User: What is the target, and where does the binder sit?

Reply: The target is YybR, a putative HTH-type transcriptional regulator from Pseudomonadota. The binder, a nanobody, sits on a mostly helical surface that mixes nonpolar and charged side chains. All structures and outcomes here are computed predictions, untested by experiment.

User: Here are the sequences, each numbered sequentially rather than by an antibody scheme.

Target: MARRDAAEKLIADWGRGNVLAAECPSRAVLGHLTSRWGTLVMVALATGPHRFAQLRRRIGGVSERMLSQVLKDLEADGFVLREARAVVPPHVDYSLTPLGEEAAVHVIALVGWIEENLPRIPHARADAAGTAV

Starting nanobody: QVQLVESGGGLVQAGGSLRLSCVVSGSRFYVYNIGWYRQAPGKQRELVAAITVTGRTKYVDSVKGRFTISKDNAKKTVYLQMNSLKPEDTADYFCNLSVLLFPDEGVWGQGTQVTVSS

Predicted structure:
């Protein structure tokens, strides 16, 4: 029994794909969570439910088309819940699902690490070079 | 709507201890960087201690080794344990929440007074 066969069986039993493979479906999910707008939507919704206009105002620079697409992708992934409220006047709320809250913890950890370590990241220091320390 | 309630201030003799609490309501707790600040009469508000979303802590030099910031995610509470208190620690102490990536949306508490007598 080859050691490679045992490792391949363990990987299959965990139900994971190879994220380095171009066709791996986890790449799409990774791309949605780590995209410029996907990350910002996850952080904003971690503070609570939002209407579309609220998200657009908080996330500076996002177009209506881009925000709509990101919300659709995150909803299809199961991270975002879209609720069309049958009230007067009617409105739509976006919020994190329980699965979305689990994912948001990891997104927030990554973003938090980046903020903590900006002084150690050469690109961020170069952008701030003309400013008093 | 996010709200903060600070507590635990009071009058204490030099060398004594106090524990400040900041209870957060109305939002998810894990998205905030949280800091304790203080302001003595006639002085600018200054950072005392901070704890980030990843749990990393920072302290101003004058309190390092004497003060400890911590958080309890289940209780949505941030603590400042203040030991070996000195008269120079006398100030209003404020809790501040900063939303990750949205720094202009910070929220301040009402403050709690700490007075250290000699």
């Amino acid at each position: 029994m080859a050691r490679r066969d045992a490792a391949e069986k363990l990987i299959a039993d965990w139900g994971r794909g190879n994220v380095l493979a171009a066709e791996c479906p986890s790449r799409a999910v990774l791309g949605h969570l780590t995209s410029r707008w996907g990350t910002l939507v996850m952080v904003a919704l971690a503070t609570g439910p939002h209407r579309f206009a609220q998200l657009r105002r908080r996330i500076g620079g996002v177009s209506e088309r881009m925000l709509s697409q990101v919300l659709k992708d995150l909803e299809a992934d199961g991270f975002v819940l879209r609720e069309a409220r049958a009230v007067v006047p009617p409105h739509v709320d976006y919020s994190l699902t329980p699965l979305g809250e689990e994912a948001a913890v990891h997104v927030i950890a990554l973003v938090g690490w980046i903020e903590e370590n900006l002084p150690r990241i050469p690109h961020a220091r170069a952008d701030a070079a003309g400013t008093a320390v | 709507q996010v709200q903060l309630v600070e507590s635990g201030g009071g009058l204490v003799q030099a060398g004594g201890s106090l524990r400040l609490s900041c209870v957060v309501s109305g939002s998810r707790f894990y998205v905030y960087n949280i800091g304790w600040y203080r302001q003595a009469p006639g002085k600018q508000r200054e950072l005392v201690a901070a704890i980030t979303v990843t749990g990393r802590t920072k302290y101003v030099d004058s309190v390092k080794g004497r003060f400890t910031i911590s958080k309890d995610n289940a209780k949505k509470t941030v603590y400042l344990q203040m030991n070996s208190l000195k008269p120079e620690d006398t100030a209003d102490y404020f809790c501040n929440l900063s939303v990750l990536l949205f720094p202009d949306e910070g929220v301040w508490g009402q403050g709690t007074q700490v007075t250290v007598s000699s």

Does L100P, in the nanobody's CDR3, raise, lower or preserve binding?

Reply: It raises predicted binding, making this candidate the current lead. Leucine packs against target I108, V111, G112 and E115, whereas proline only grazes V43, V111 and E115. Elsewhere, binder Y30 gains a hydrogen bond to target E101 and binder F102 reaches I59, while binder R28 and L101 lose some packing. Proline may help by stiffening the loop.

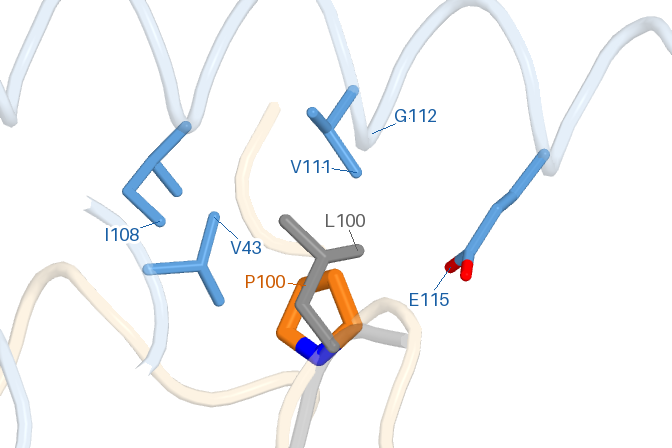
L100P near target V43, I108, V111, G112 and E115, with the old side chain gray, the new one orange and target residues blue. Only one of the repeated predictions is pictured each time, with dashes for its possible hydrogen bonds; the text goes by what most predictions agree on, which may be fewer bonds.

User: Should I expect F102E, also in CDR3, to boost binding?

Reply: No, expect a large decline, with no reliable pose predicted. The phenylalanine lies against target L40, V43, A44, R58 and I59. Glutamate could in principle pair with the arginine, but burying a charge in this largely nonpolar patch is probably costly.

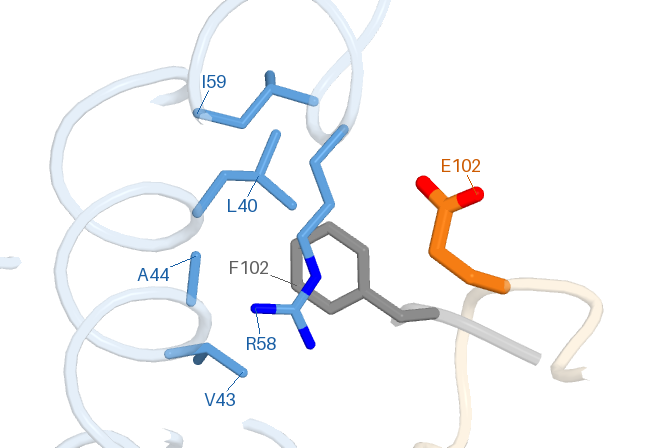
F102E laid onto the earlier pose, beside target L40, V43, A44, R58 and I59.

User: Is binding better after S27G and V31L in CDR1, with P100R and F102P in CDR3?

Reply: No, it is predicted to be far worse, and the binder's placement becomes uncertain. In the current lead, S27 hydrogen-bonds to the backbone of target T47, V31 rests on A46, T47 and I108, P100 makes light contact, and F102 covers its nonpolar patch. Losing the aromatic ring is a plausible cause, but no change is isolated.

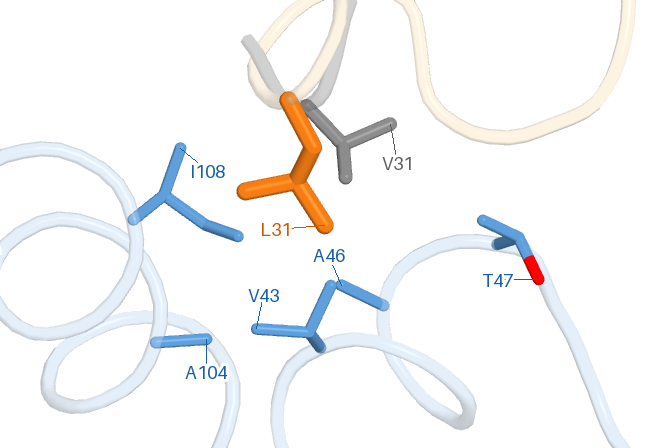
V31L laid onto the earlier pose, near target V43, A46, T47, A104 and I108.

User: Does a candidate with R28P in CDR1, R56K in CDR2, and V99L and L101G in CDR3 gain or lose affinity?

Reply: It gains predicted affinity and becomes the current lead. Position 28 trades a salt bridge with target E101 for packing on T47, and position 56 loosens its contact with E116. L99 reaches target V43 as well as T47. G101 gives up packing on target L40 and V111 but keeps the backbone hydrogen bond to E115, which needs no side chain.

Binder P100 also settles on target G112, while S27 and Y30 lose their hydrogen bonds and Y30 leaves A46. The lost contacts appear dispensable here, though the credit belongs to the combination.

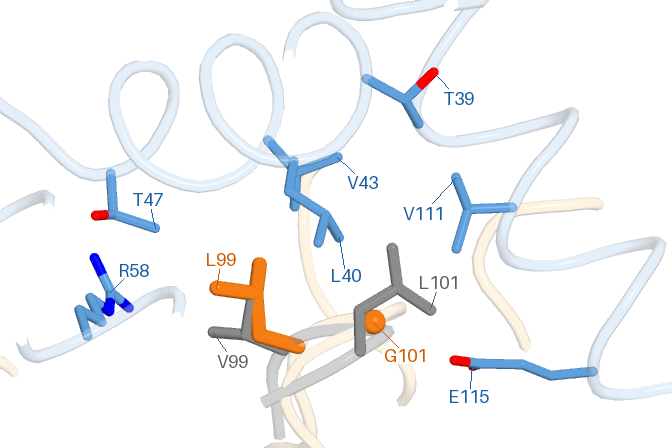
L101G and V99L among target L40, V43, T47, R58, V111 and E115.

User: Should G106E, in CDR3, be considered a gain-of-binding change?

Reply: No, it is predicted to be about neutral, so the current lead stays. Neither residue touches the target steadily, which probably leaves the new charge without a partner.

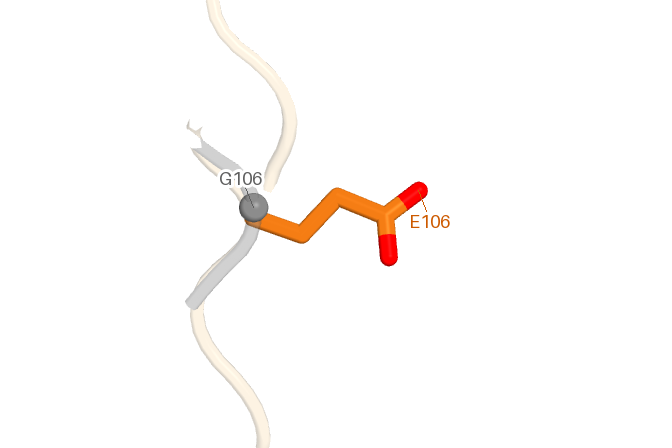
G106E, with no target residue close enough to draw.

User: With K58N in the binder's CDR2, would the complex be more or less stable?

Reply: About equally stable in the prediction, and the change is not kept. Neither lysine nor asparagine makes lasting contact with the target, so this charge seems to matter little.

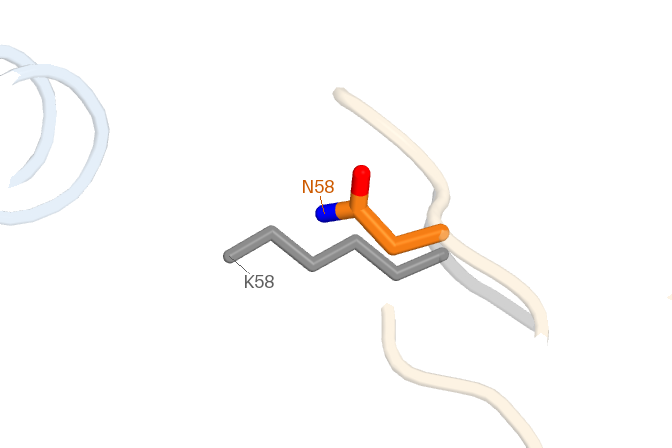
Binder K58N, with no target residue near enough to show.

User: Does F29L, in CDR1, raise, lower or preserve binding?

Reply: It raises predicted binding and gives a new current lead. Neither side chain contacts the target consistently, so the contacts do not explain the gain. An effect on loop shape is possible.

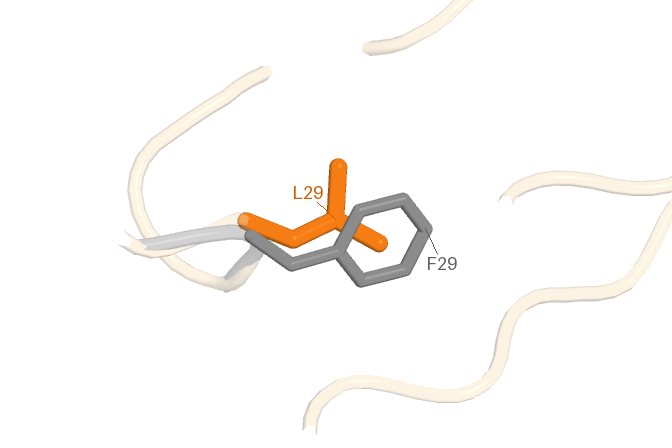
F29L, with no target residue within drawing range.

User: Should I expect a boost from L99V, P100V, P103L and E105D, all in CDR3?

Reply: No, a decline is predicted. V99 keeps target T47 but loses V43, and V100 touches I108 and V111 instead of V111 and G112. Position 103 has no steady contact either way. D105 loses the salt bridge and packing with target R58, perhaps because aspartate is shorter.

Binder V31 and Y32 gain packing on target T47 and binder N33 hydrogen-bonds to E115, while P28 leaves T47 and T54 leaves A109. The blame cannot be assigned to one change.

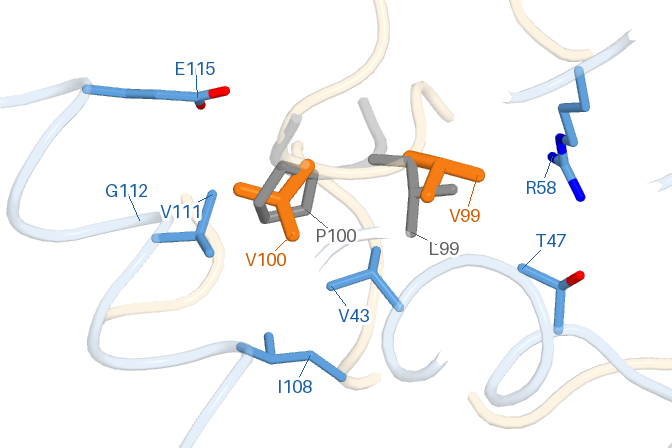
P100V and L99V near target V43, T47, R58, I108, V111, G112 and E115.

User: Is binding better after S98T in CDR3, or not?

Reply: Not better; it is predicted to be essentially unchanged, and serine stays. Neither residue engages the target steadily, so the extra methyl group apparently adds little.

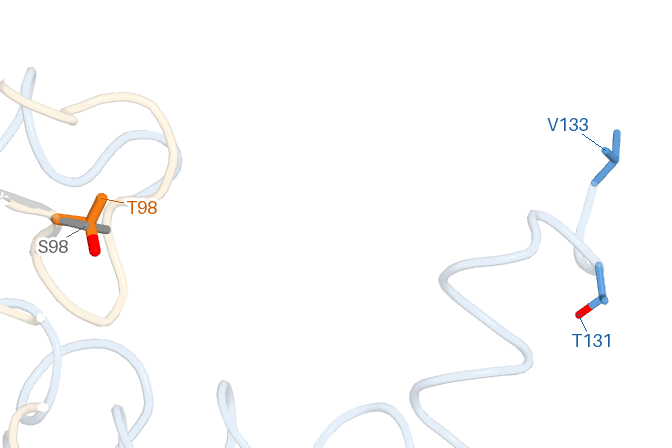
S98T, with target T131 and V133.

User: Does L99K, in CDR3, gain or lose affinity against the current lead?

Reply: It loses a great deal of predicted affinity, and no dependable pose emerges. Leucine packs against target V43 and T47. Lysine would bring a charge to that snug spot, near the positive target R58, which probably explains the drop.

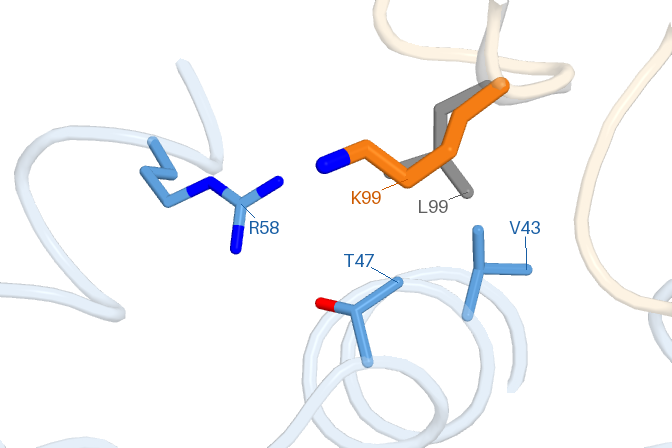
L99K beside target V43, T47 and R58.

User: Does V31P, in CDR1, count as a gain-of-binding change?

Reply: Yes, it gains predicted binding and becomes the current lead. Valine touches target A46 and I108, while proline touches A46 and T47. Binder Y30 also regains target A46, and Y32 packs against T47. Proline may hold the loop in a shape that seats its neighbors better.

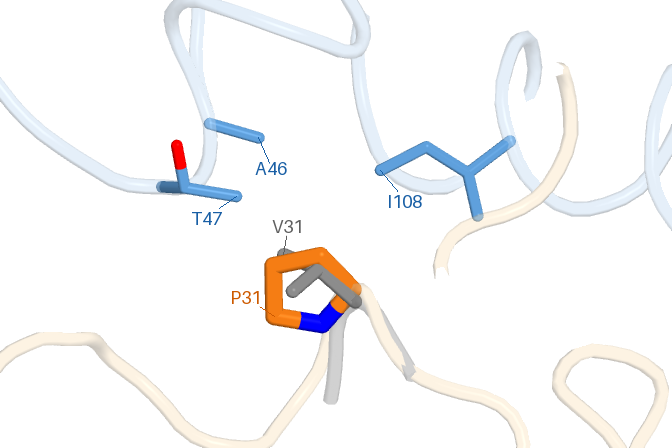
V31P near target A46, T47 and I108.

User: With F102L in CDR3, would the complex be more or less stable?

Reply: Much less stable, by prediction. Leucine still reaches target L40, V43, A44 and I59 but loses R58, and binder P100 slips off target G112. Being nonpolar is apparently not enough. The flat ring may fill the space better and lie favorably against the arginine.

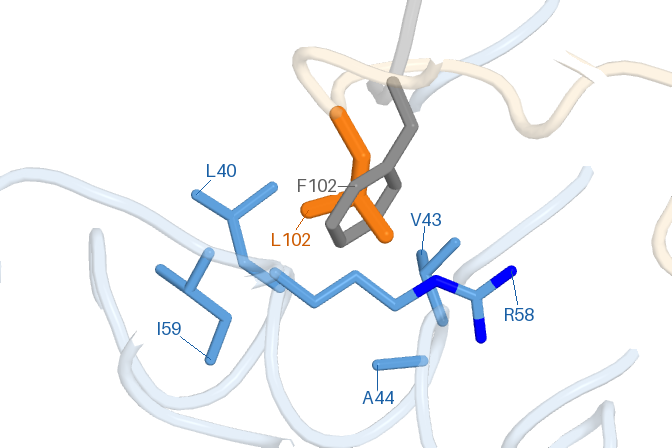
F102L among target L40, V43, A44, R58 and I59.

User: Does Y30E, in CDR1, raise, lower or preserve binding?

Reply: It lowers predicted binding. Tyrosine rests on target A46 and V105, whereas glutamate finds no steady contact. A charge likely suits these nonpolar residues poorly, and nearby target E101 may repel it.

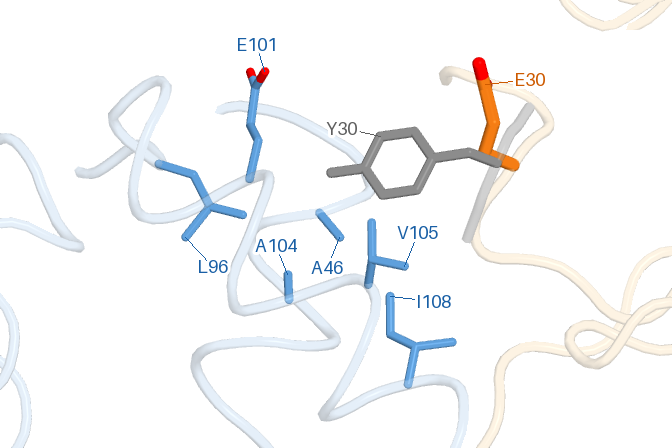
Y30E near target A46, L96, E101, A104, V105 and I108.

User: Should I expect a boost from P28Q and Y30L in CDR1, T52R in CDR2 and G101I in CDR3?

Reply: No, expect a steep decline, with no trustworthy pose predicted. In the current lead, P28 packs on target T47 and Y30 on A46 and V105, while T52 and the G101 backbone hydrogen-bond to E116 and E115, respectively. Bulkier residues could disturb those bonds, but the individual effects cannot be separated.

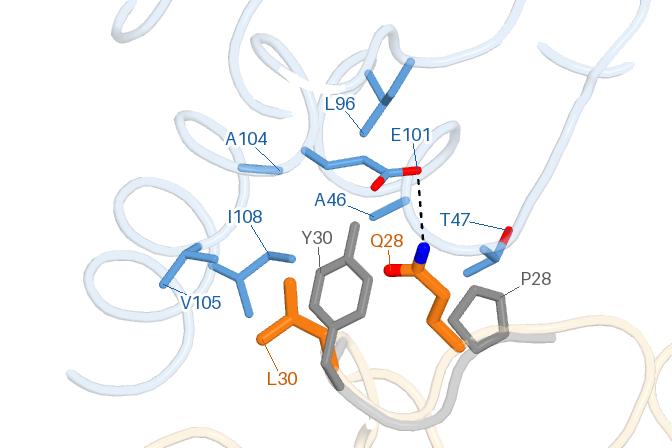
Y30L and P28Q near target A46, T47, L96, E101, A104, V105 and I108.

User: Is binding better after P103L alone, in CDR3?

Reply: No, it is predicted to be worse. Proline has no steady target contact, and leucine adds packing against target E115, so the contacts do not account for the loss. Proline may support the loop's shape next to binder F102.

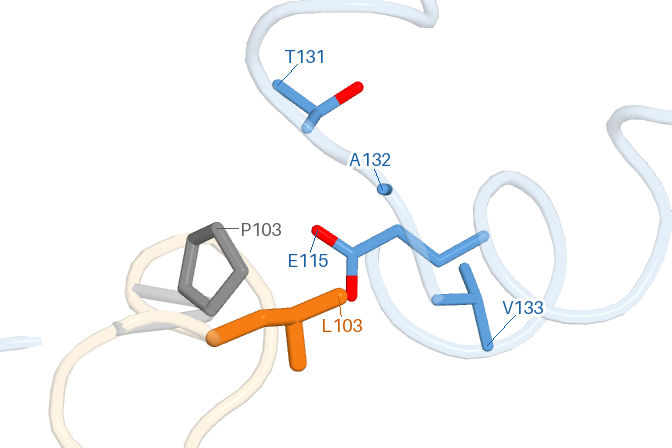
P103L near target E115, T131, A132 and V133.

User: Which design is best overall?

Reply: The V31P candidate, which is predicted to bind far better than the start and has a confidently modelled interface. It carries R28P, F29L, V31P, R56K, V99L, L100P and L101G.

Final nanobody: QVQLVESGGGLVQAGGSLRLSCVVSGSPLYPYNIGWYRQAPGKQRELVAAITVTGKTKYVDSVKGRFTISKDNAKKTVYLQMNSLKPEDTADYFCNLSLPGFPDEGVWGQGTQVTVSS

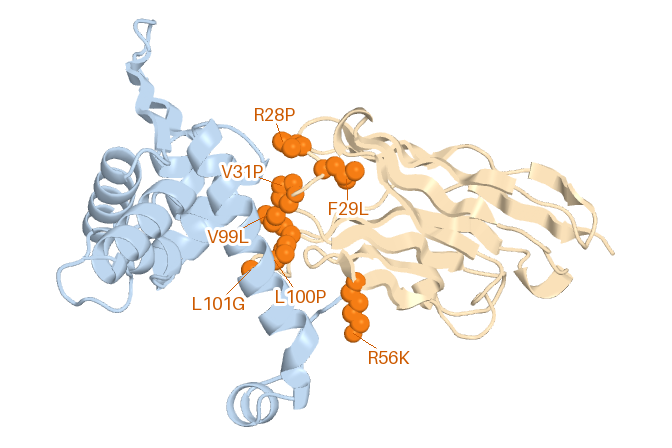
The final complex, with the target pale blue, the binder pale orange and side chains that differ from the start as orange spheres.

User: What does this target want from a binder?

Reply: The predictions favor an aromatic ring at binder 102, against target L40, V43, A44, R58 and I59. They also favor a nonpolar residue at binder 99 over target V43 and T47, and tyrosine at 30 over A46 and V105. Prolines at binder 31, 100 and 103, and leucine at 29, each beat the alternative in a single change, possibly through loop shape.

The best design also packs binder V53 against target I108 and keeps polar links from binder T52 and T54 to target E116, from the G101 backbone to E115, and from E105 to R58, though their separate contributions are untested. The predictions argue against charges at binder 30, 99 and 102, and against replacing the ring at 102 even with leucine.